The target was an AB hydrolase-1 domain-containing protein from Gammaproteobacteria.

Target sequence: MSKNFLLVHGAWQGAWVWNKIQPKLTAEGHTVKAIDLPGSGDDQTPATTVSLDAYARKIIDAASLLSAQGKVTLVGHSMGGAAITLAASLAPELFEKLIYVCAILPQNGESVAILGEQSQKLGTEGPVAQPLLDKGVLALVPEKIAPTFLNDYTESDVDTLLAQFKPQPIQPLMETVTLTEGFLNLPKAYIVCTKDLAISPKLQQQMAEKANVGTIYTLDAGHEPFFSQVEKLSEFLLKA

Starting minibinder sequence: SAADELIERLIELIDKLAEEGNFESAEAYLKFAIYIVRMGDEPEELKEKYFKLLIDAAKRLLKKKEEERARQ

Here is the predicted structure of the unmutated complex.
């Protein structure tokens, strides 16, 4: 059965993270779309105007177009988990399944910032960034990117990827979600990245269990499995 | 300013969560707010203003925690 995949990146990233995953999915006969969230990748929305609602709006609009071909399988990475959670809460009828890739999966009243603190309490330092407050963004500290996000990569891959990380709008990180019955009833899968130094793997397991996720996969990867584990990540997305 | 609005919003979230008895989340936002001010690029005078506001929020949070403990 062909699926309609909508792929949503995490903080500091863009649609480019999915560049190696997309052809693996289309080779299996699926329709695939990767988006840039507002203020990320090639999207030019001013960072000070970006909100979690704006993220959800972009996802819902893309899903609405894609849904002409059937309900959408919505995939979120990292911070993108909060964005897909809100989108599915607002418009559950567009989606048939949610897949969380080492992602934030919030309960009522939680946010990326709240869960980031919980991740730190579990011993994971997490991303290191300098806030640029009048610009409304967090800018990653350049020398900290590779140790945190690319700890499972070889030297030959790292330099190209480092150049693609961009400042992250702050406001979506602090906003909470209110879950809806439609979201709660959607089938969900979670892919735990066991070497993740941005979001504690222990927290990932806890979030998946609290949400009663139907399927939990374990992936031997850091926070950016898109290029370090192309084959296995693609396999899990196809099976989910 | 964008910085003023962000700090005000964080303080409102801290106070709301403390009023709801969600002290763990309120503390998480307080830590987040301290981090963005401490590590941020604002002039020292504005950082001092923001830290004073965050200290006041922390005092309100502690008062709410003590009130809740007293009811139990």
């Amino acid at each position: 059965m062909s699926k309609n995949f909508l792929l949503v990146h995490g903080a500091w990233q863009g649609a480019w993270v999915w560049n190696k995953i997309q052809p693996k999915l289309t080779a299996e006969g699926h329709t695939v779309k990767a988006i840039d969230l507002p203020g990320s990748g090639d999207d030019q929305t001013p960072a000070t105007t970006v909100s979690l609602d704006a993220y959800a709006r972009k996802i819902i609009d893309a899903a609405s177009l894609l849904s002409a071909q059937g309900k959408v399988t919505l995939v979120g990475h990292s911070m993108g988990g909060a964005a897909i959670t809100l989108a599915a809460s607002l418009a559950p009828e567009l989606f048939e399944k949610l897949i969380y890739v080492c992602a934030i999966l919030p309960q009522n009243g939680e946010s990326v910032a709240i869960l980031g603190e919980q991740s730190q309490k579990l011993g994971t330092e997490g991303p290191v960034a300098q806030p640029l407050l009048d610009k409304g963004v967090l800018a990653l500290v350049p020398e900290k990117i590779a140790p945190t996000f690319l700890n499972d990569y070889t030297e030959s891959d790292v330099d190209t990827l480092l150049a693609q990380f961009k400042p992250q709008p702050i406001q979506p990180l602090m906003e909470t979600v209110t879950l809806t019955e439609g979201f709660l009833n959607l089938p969900k899968a979670y892919i735990v990245c066991t070497k993740d130094l941005a979001i504690s793997p222990k927290l990932q397991q806890q979030m998946a269990e609290k949400a009663n996720v139907g399927t939990i996969y374990t992936l031997d990867a850091g926070h950016e499995p898109f290029f370090s584990q192309v084959e296995k990540l693609s396999e899990f997305l196809l099976k989910a | 300013s964008a910085a003023d609005e962000l700090i005000e919003r964080l303080i409102e979230l801290i106070d709301k969560l403390a009023e709801e008895g969600n002290f763990e989340s309120a503390e998480a936002y307080l830590k987040f707010a301290i981090y963005i001010v401490r590590m941020g690029d604002e002039p020292e005078e504005l950082k001092e203003k923001y830290f004073k506001l965050l200290i006041d929020a922390a005092k309100r949070l502690l008062k709410k925690k003590e009130e809740e403990r007293a009811r139990q």

All structures, and every judgement of whether binding rose, fell or held, were computed rather than measured.

## Variant 1: R9Y and A28F

Arg9, in the binder's first helix, lay against target Met174, while Ala28, in the second, touched target Ile114 and Glu117. Together, the replacements were predicted to reduce affinity.

The binder adopted a different pose, with Tyr9 on target Leu133 and Phe28 on Met174. The original arrangement may have lacked room for an aromatic ring, though neither replacement was tested alone. The starting design remained the running best.

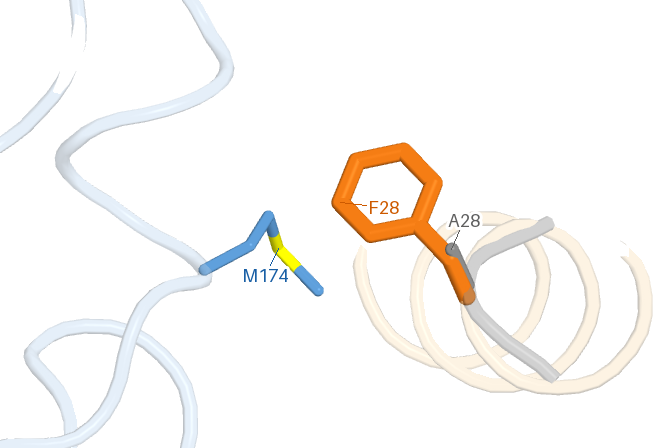
A28F near target Met174, with the old binder laid onto the new pose, the old side chain gray, the new one orange and target residues blue. These views use one predicted model apiece and draw its polar contacts as dashes; some don't hold up in repeat predictions, and the text doesn't count them.

## Variant 2: A2L and F32E

Binder Ala2, at the start of the first helix, touched target Asp134, and Phe32, in the second helix, rested on target Ala113 and Ile170. With both replaced, binding was expected to fall far below that of the running best.

No reliable placement of the binder emerged. Putting a charge on a nonpolar patch in place of a ring was a plausible cause, but its effect could not be separated from that of A2L.

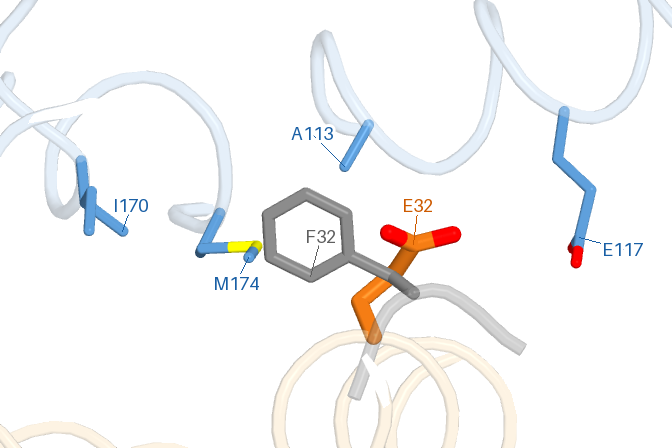
F32E beside target Ala113, Glu117, Ile170 and Met174.

## Variant 3: L6I

Leu6, in the binder's first helix, contacted target Ile170 and Met174. Its replacement was classified as strongly affinity-enhancing in the prediction.

Ile6 kept the Ile170 contact but not the one with Met174, and binder Glu42 gained a hydrogen bond to the backbone of target Asp134. Isoleucine is just as nonpolar but branches nearer the backbone, which may have let the binder settle differently; the contacts alone hardly explained so large a gain. L6I became the running best.

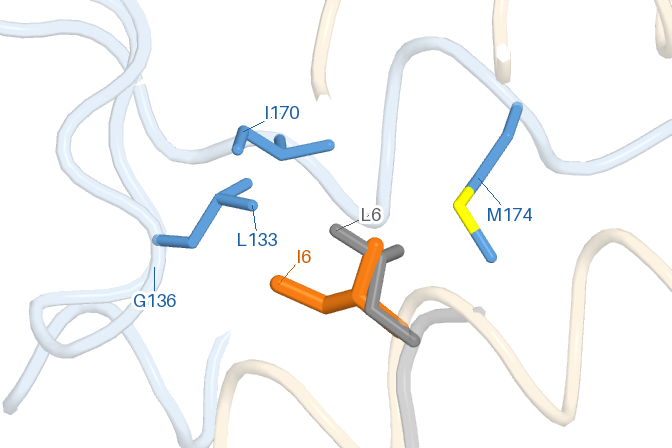
L6I among target Leu133, Gly136, Ile170 and Met174.

## Variant 4: E42F

Glu42, in a binder loop, touched target Leu133 and hydrogen-bonded to the backbone of Asp134, although the two acidic side chains lay close together. The E42F variant was dropped, being predicted to bind much worse.

Phe42 still touched Leu133, as binder Ile6 now did too. However, the bond to Asp134 was gone, along with that from binder Asp41 to the Leu133 backbone. The rigid ring may have unsettled the loop, outweighing any relief of charge repulsion.

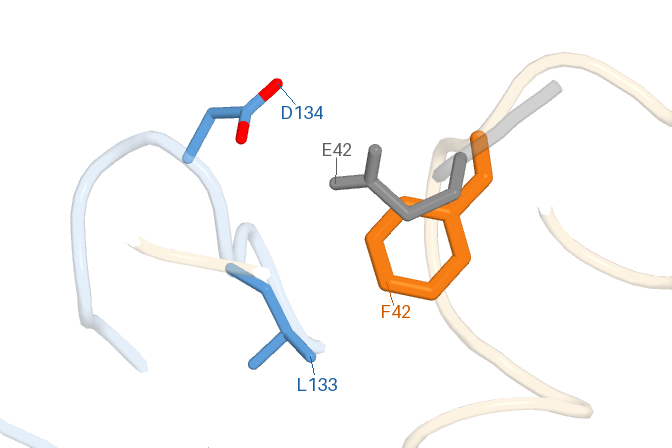
E42F next to target Leu133 and Asp134.

## Variant 5: L10E and A28Y

Leu10, in the binder's first helix, leaned on target Met174, and Ala28 sat against target Ile114 and Glu117. In this variant, the modelled interaction was greatly weakened.

The binder could not be positioned with any certainty. Charge at a nonpolar contact and bulk at a small side chain's position were both possible reasons, and this pair could not distinguish them.

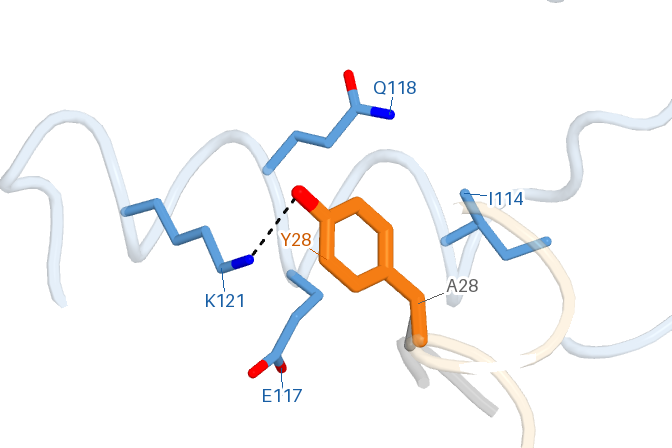
A28Y facing target Ile114, Glu117, Gln118 and Lys121.

## Variant 6: A28E

Binder Ala28, whose methyl group met Ile114 and Glu117 on a target helix, was replaced alone. For the complex, this was a predicted affinity-reducing change.

Glu28 touched Ile114 and formed a salt bridge with target Lys121, and binder Ala3 gained a backbone hydrogen bond with target Leu133. But binder Ser25 left Ile114, and binder Lys31 lost its packing and salt bridge with Glu117. The longer side chain apparently made its own ion pair at its neighbours' expense.

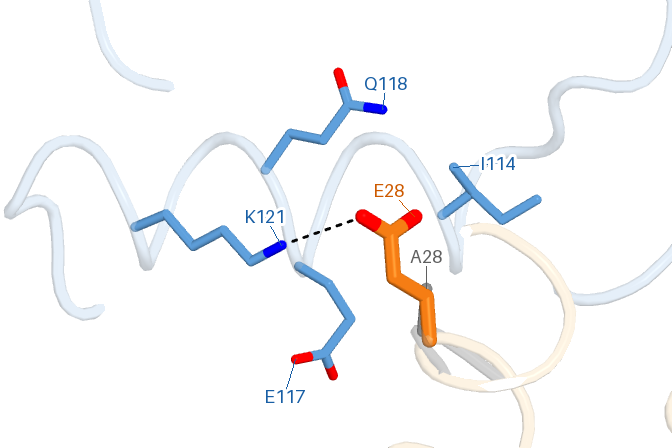
A28E with target Ile114, Glu117, Gln118 and Lys121.

## Variant 7: A3I

Ala3, early in the binder's first helix, touched target Leu133. Once it became isoleucine, binding was expected to decrease sharply relative to the running best.

Ile3 reached both Leu133 and Asp134, but the binder's loop lost its hold nearby. Asp41 no longer touched target Leu132 or bonded to the Leu133 backbone, and Glu42 lost its bond to Asp134. The added bulk probably pushed this target segment and the loop apart.

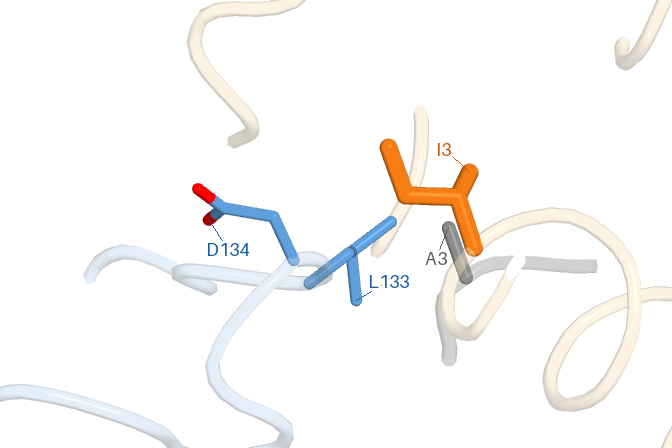
A3I against target Leu133 and Asp134.

## Variant 8: L10E

Binder Leu10, in contact with target Met174, was this time replaced by itself. The computed classification was strongly affinity-reducing.

Glu10 still touched Met174, but binder Arg9 no longer did, and binder Phe32 lost target Ile170. A carboxylate is costly to shield from water, and it probably disturbed this nonpolar cluster. L10E was thus sufficient for a large predicted loss without A28Y.

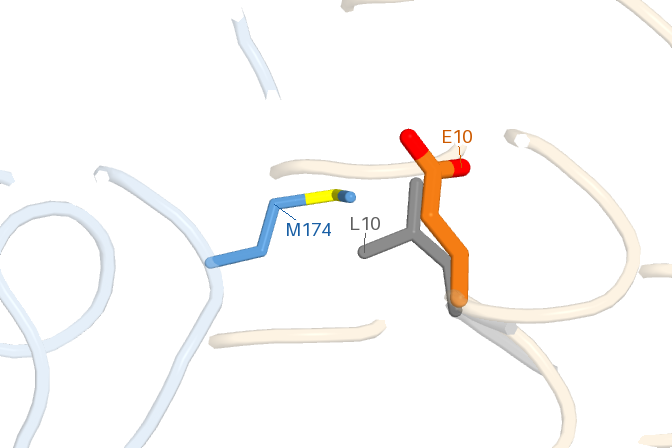
L10E beside target Met174.

## Variant 9: F32H and I36K

On the binder's second helix, Phe32 covered target Ala113 and Ile170, and Ile36, a turn further on, met target Pro131 and Leu133. The pair was discarded, with far poorer binding predicted.

The modelling gave no trustworthy arrangement of the complex. A polar ring and a charged chain probably suited this hydrophobic surface poorly, although their separate effects were unknown.

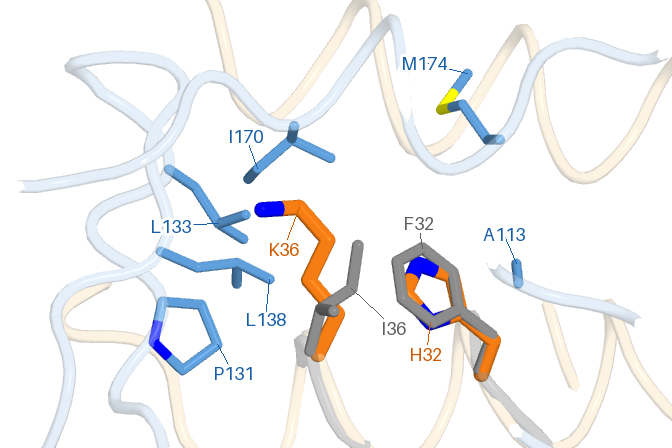
F32H and I36K, laid onto the earlier design's pose, with target Ala113, Pro131, Leu133, Leu138, Ile170 and Met174.

## Variant 10: L10M

Binder Leu10, adjoining target Met174, was exchanged for another nonpolar residue. The interaction was predicted to be weakened.

Met10 kept that contact, and binder Ile6, Leu13 and Tyr29 newly touched target Leu133, Met174 and Ala113, respectively. Meanwhile, Tyr29 lost its hydrogen bond to target Ser111, Asp41 lost its bond to the Leu133 backbone, and Phe32 left Ile170. Methionine did less harm than glutamate, but both broke the Phe32–Ile170 contact, suggesting that leucine's shape mattered as well as its hydrophobicity.

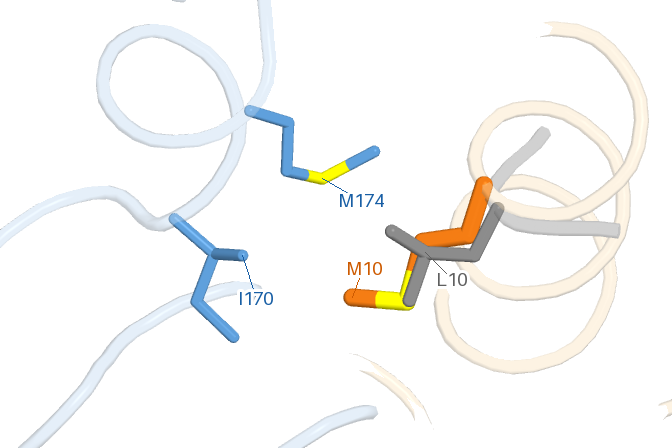
L10M near target Ile170 and Met174.

## Variant 11: S25V and A28S

In the binder's second helix, Ser25 touched target Ile114, and Ala28 touched both Ile114 and Glu117. For the bound complex, this variant was computed to lower affinity.

Val25 stayed on Ile114, whereas Ser28 gave up alanine's packing for a hydrogen bond to Glu117, and binder Lys31 no longer packed against that glutamate. Binder Ala2 gained contact with target Thr48, and Ala3 a backbone hydrogen bond with Leu133. The new polar bonds may not have repaid the lost packing, but neither replacement could be singled out.

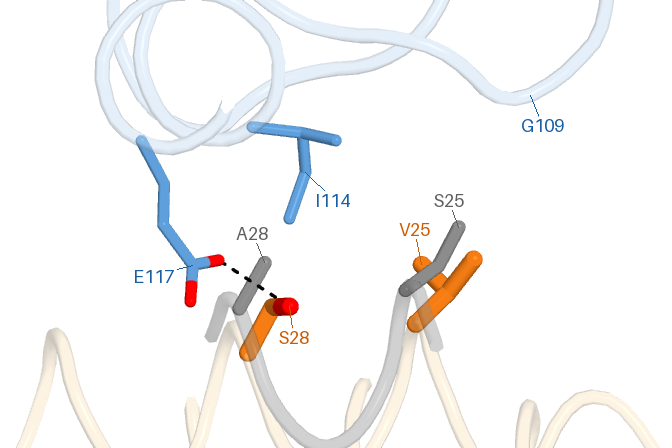
A28S and S25V with target Gly109, Ile114 and Glu117.

## Variant 12: A2M and M39Y

In the running best, binder Ala2 only grazed target Thr48, Leu133 and Asp134, while Met39, late in the second helix, rested on target Pro131. With these replacements, binding was expected to increase.

Met2 settled against Thr48 and Asp134, Tyr39 made only slight contact with target Gln130 and Pro131, and binder Phe32 gained Met174. Methionine's reach may have filled spare room at the interface edge, though the gain belonged to the pair. Both were carried forward with L6I as the running best.

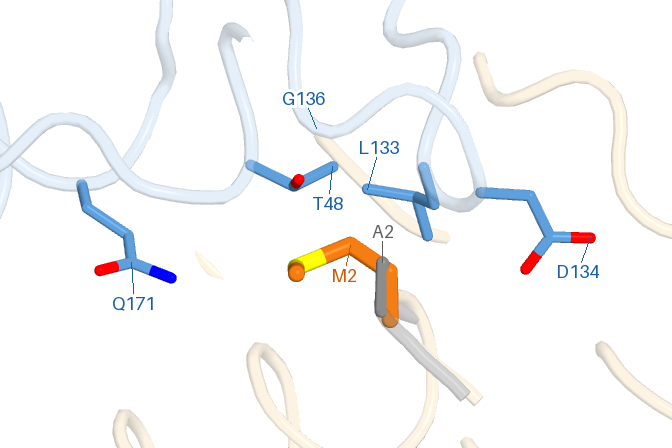
A2M among target Thr48, Leu133, Asp134, Gly136 and Gln171.

## Variant 13: S25H and I36L

Binder Ser25 lay against target Ile114, and Ile36 against target Pro131 and Leu133. The prediction classed their joint replacement as markedly affinity-reducing.

The binder docked differently. His25 touched target Thr48 and Gln171 and hydrogen-bonded to the Thr48 backbone, while Leu36 had no consistent partner. Either the larger residue at 25 or the altered branching at 36 could have spoiled the original fit.

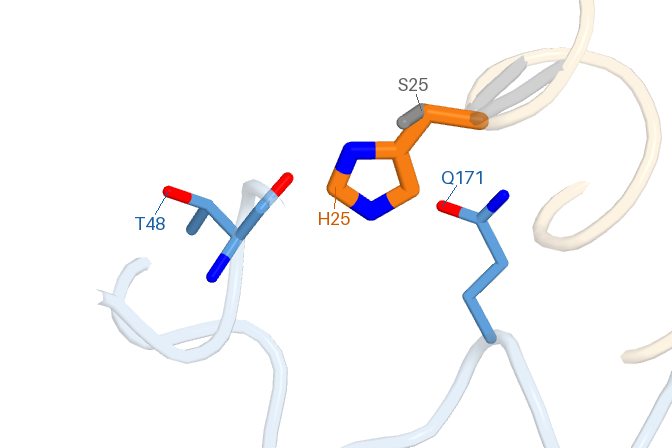
S25H near target Thr48 and Gln171, with the old binder laid onto the new pose.

## Variant 14: G40S

Gly40, in the loop after the binder's second helix, lightly brushed target Pro131. G40S brought no clear gain or loss in predicted binding.

Ser40 touched target Leu133 and binder Arg9 hydrogen-bonded to target Gln171, while binder Tyr35 lost its contact with Pro131. These changes perhaps offset one another, and the replacement was not kept.

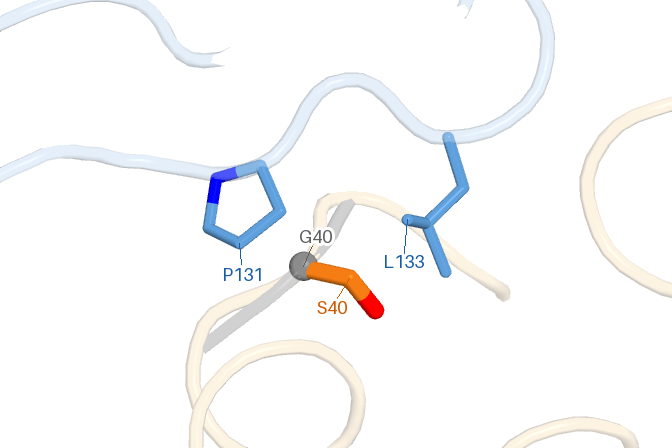
G40S beside target Pro131 and Leu133.

## Variant 15: E42L

Binder Glu42 still touched target Leu133 and sat near the like-charged Asp134, but in this running best it lacked the backbone hydrogen bond. In the E42L variant, the modelled interaction was roughly preserved.

Leu42 stayed on Leu133, which binder Ile6 also reached. Removing the charge gave no evident benefit, so the running best was unchanged. Leucine may have been easier to accommodate than phenylalanine, although E42F was tested in an earlier design that had the hydrogen bond to lose.

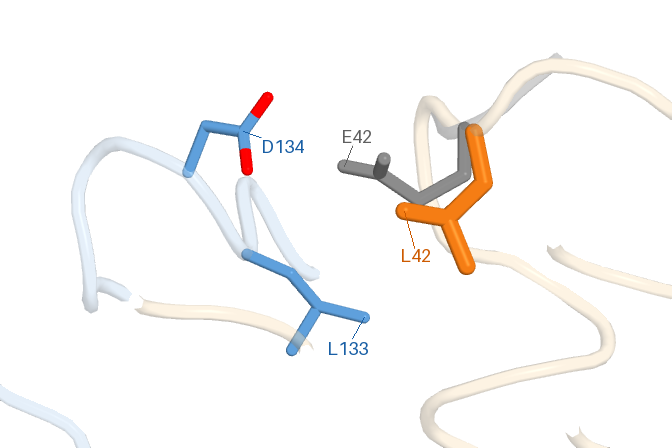
E42L next to target Leu133 and Asp134.

## The final design and what the target wants

The best design carried A2M, L6I and M39Y. It was predicted to bind far better than the start, with a confidently modelled interface.

Final sequence: SMADEIIERLIELIDKLAEEGNFESAEAYLKFAIYIVRYGDEPEELKEKYFKLLIDAAKRLLKKKEEERARQ

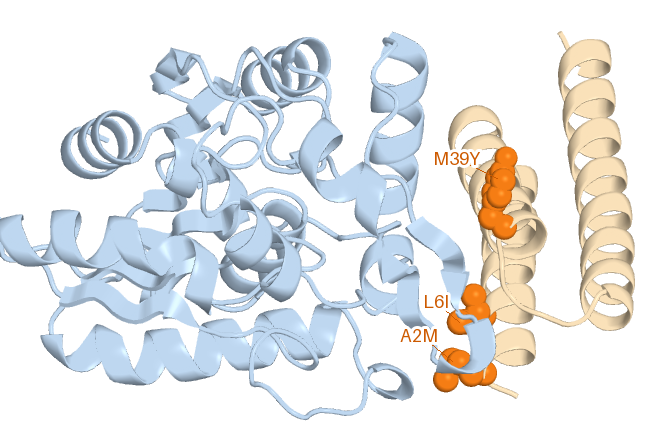
The final complex, with the target pale blue, the binder pale orange and side chains differing from the start as orange spheres.

The predictions favored a well-fitted nonpolar centre: binder Ile6 on target Ile170 and Met174, Leu10 on Met174, Phe32 across Ala113, Ile170 and Met174, and Ile36 on Pro131 and Leu133. Shape counted, since isoleucine outdid leucine at 6 and leucine outdid methionine at 10. Alanine was preferred at 3, beside Leu133, and at 28, beside Ile114 and Glu117. Longer side chains were accepted at the edge, where Met2 and Tyr39 helped as a pair.

Polar contacts surrounded this centre, though they were not tested directly. Binder Glu24 and Lys31 formed salt bridges with target Lys121 and Glu117. Tyr29 hydrogen-bonded to Ser111 and the Met174 backbone, Tyr35 to the Ala129 backbone, and the backbone of Asp41 to that of Pro131. The binder's loop tolerated serine at 40 and leucine at 42 without gain.

The predictions disfavored charge at binder position 10, extra bulk at 3 or 28, phenylalanine at 42 and, on the evidence of paired replacements only, polar residues at 32 and 36. A new salt bridge or hydrogen bond was generally not worth disturbing the contacts around it.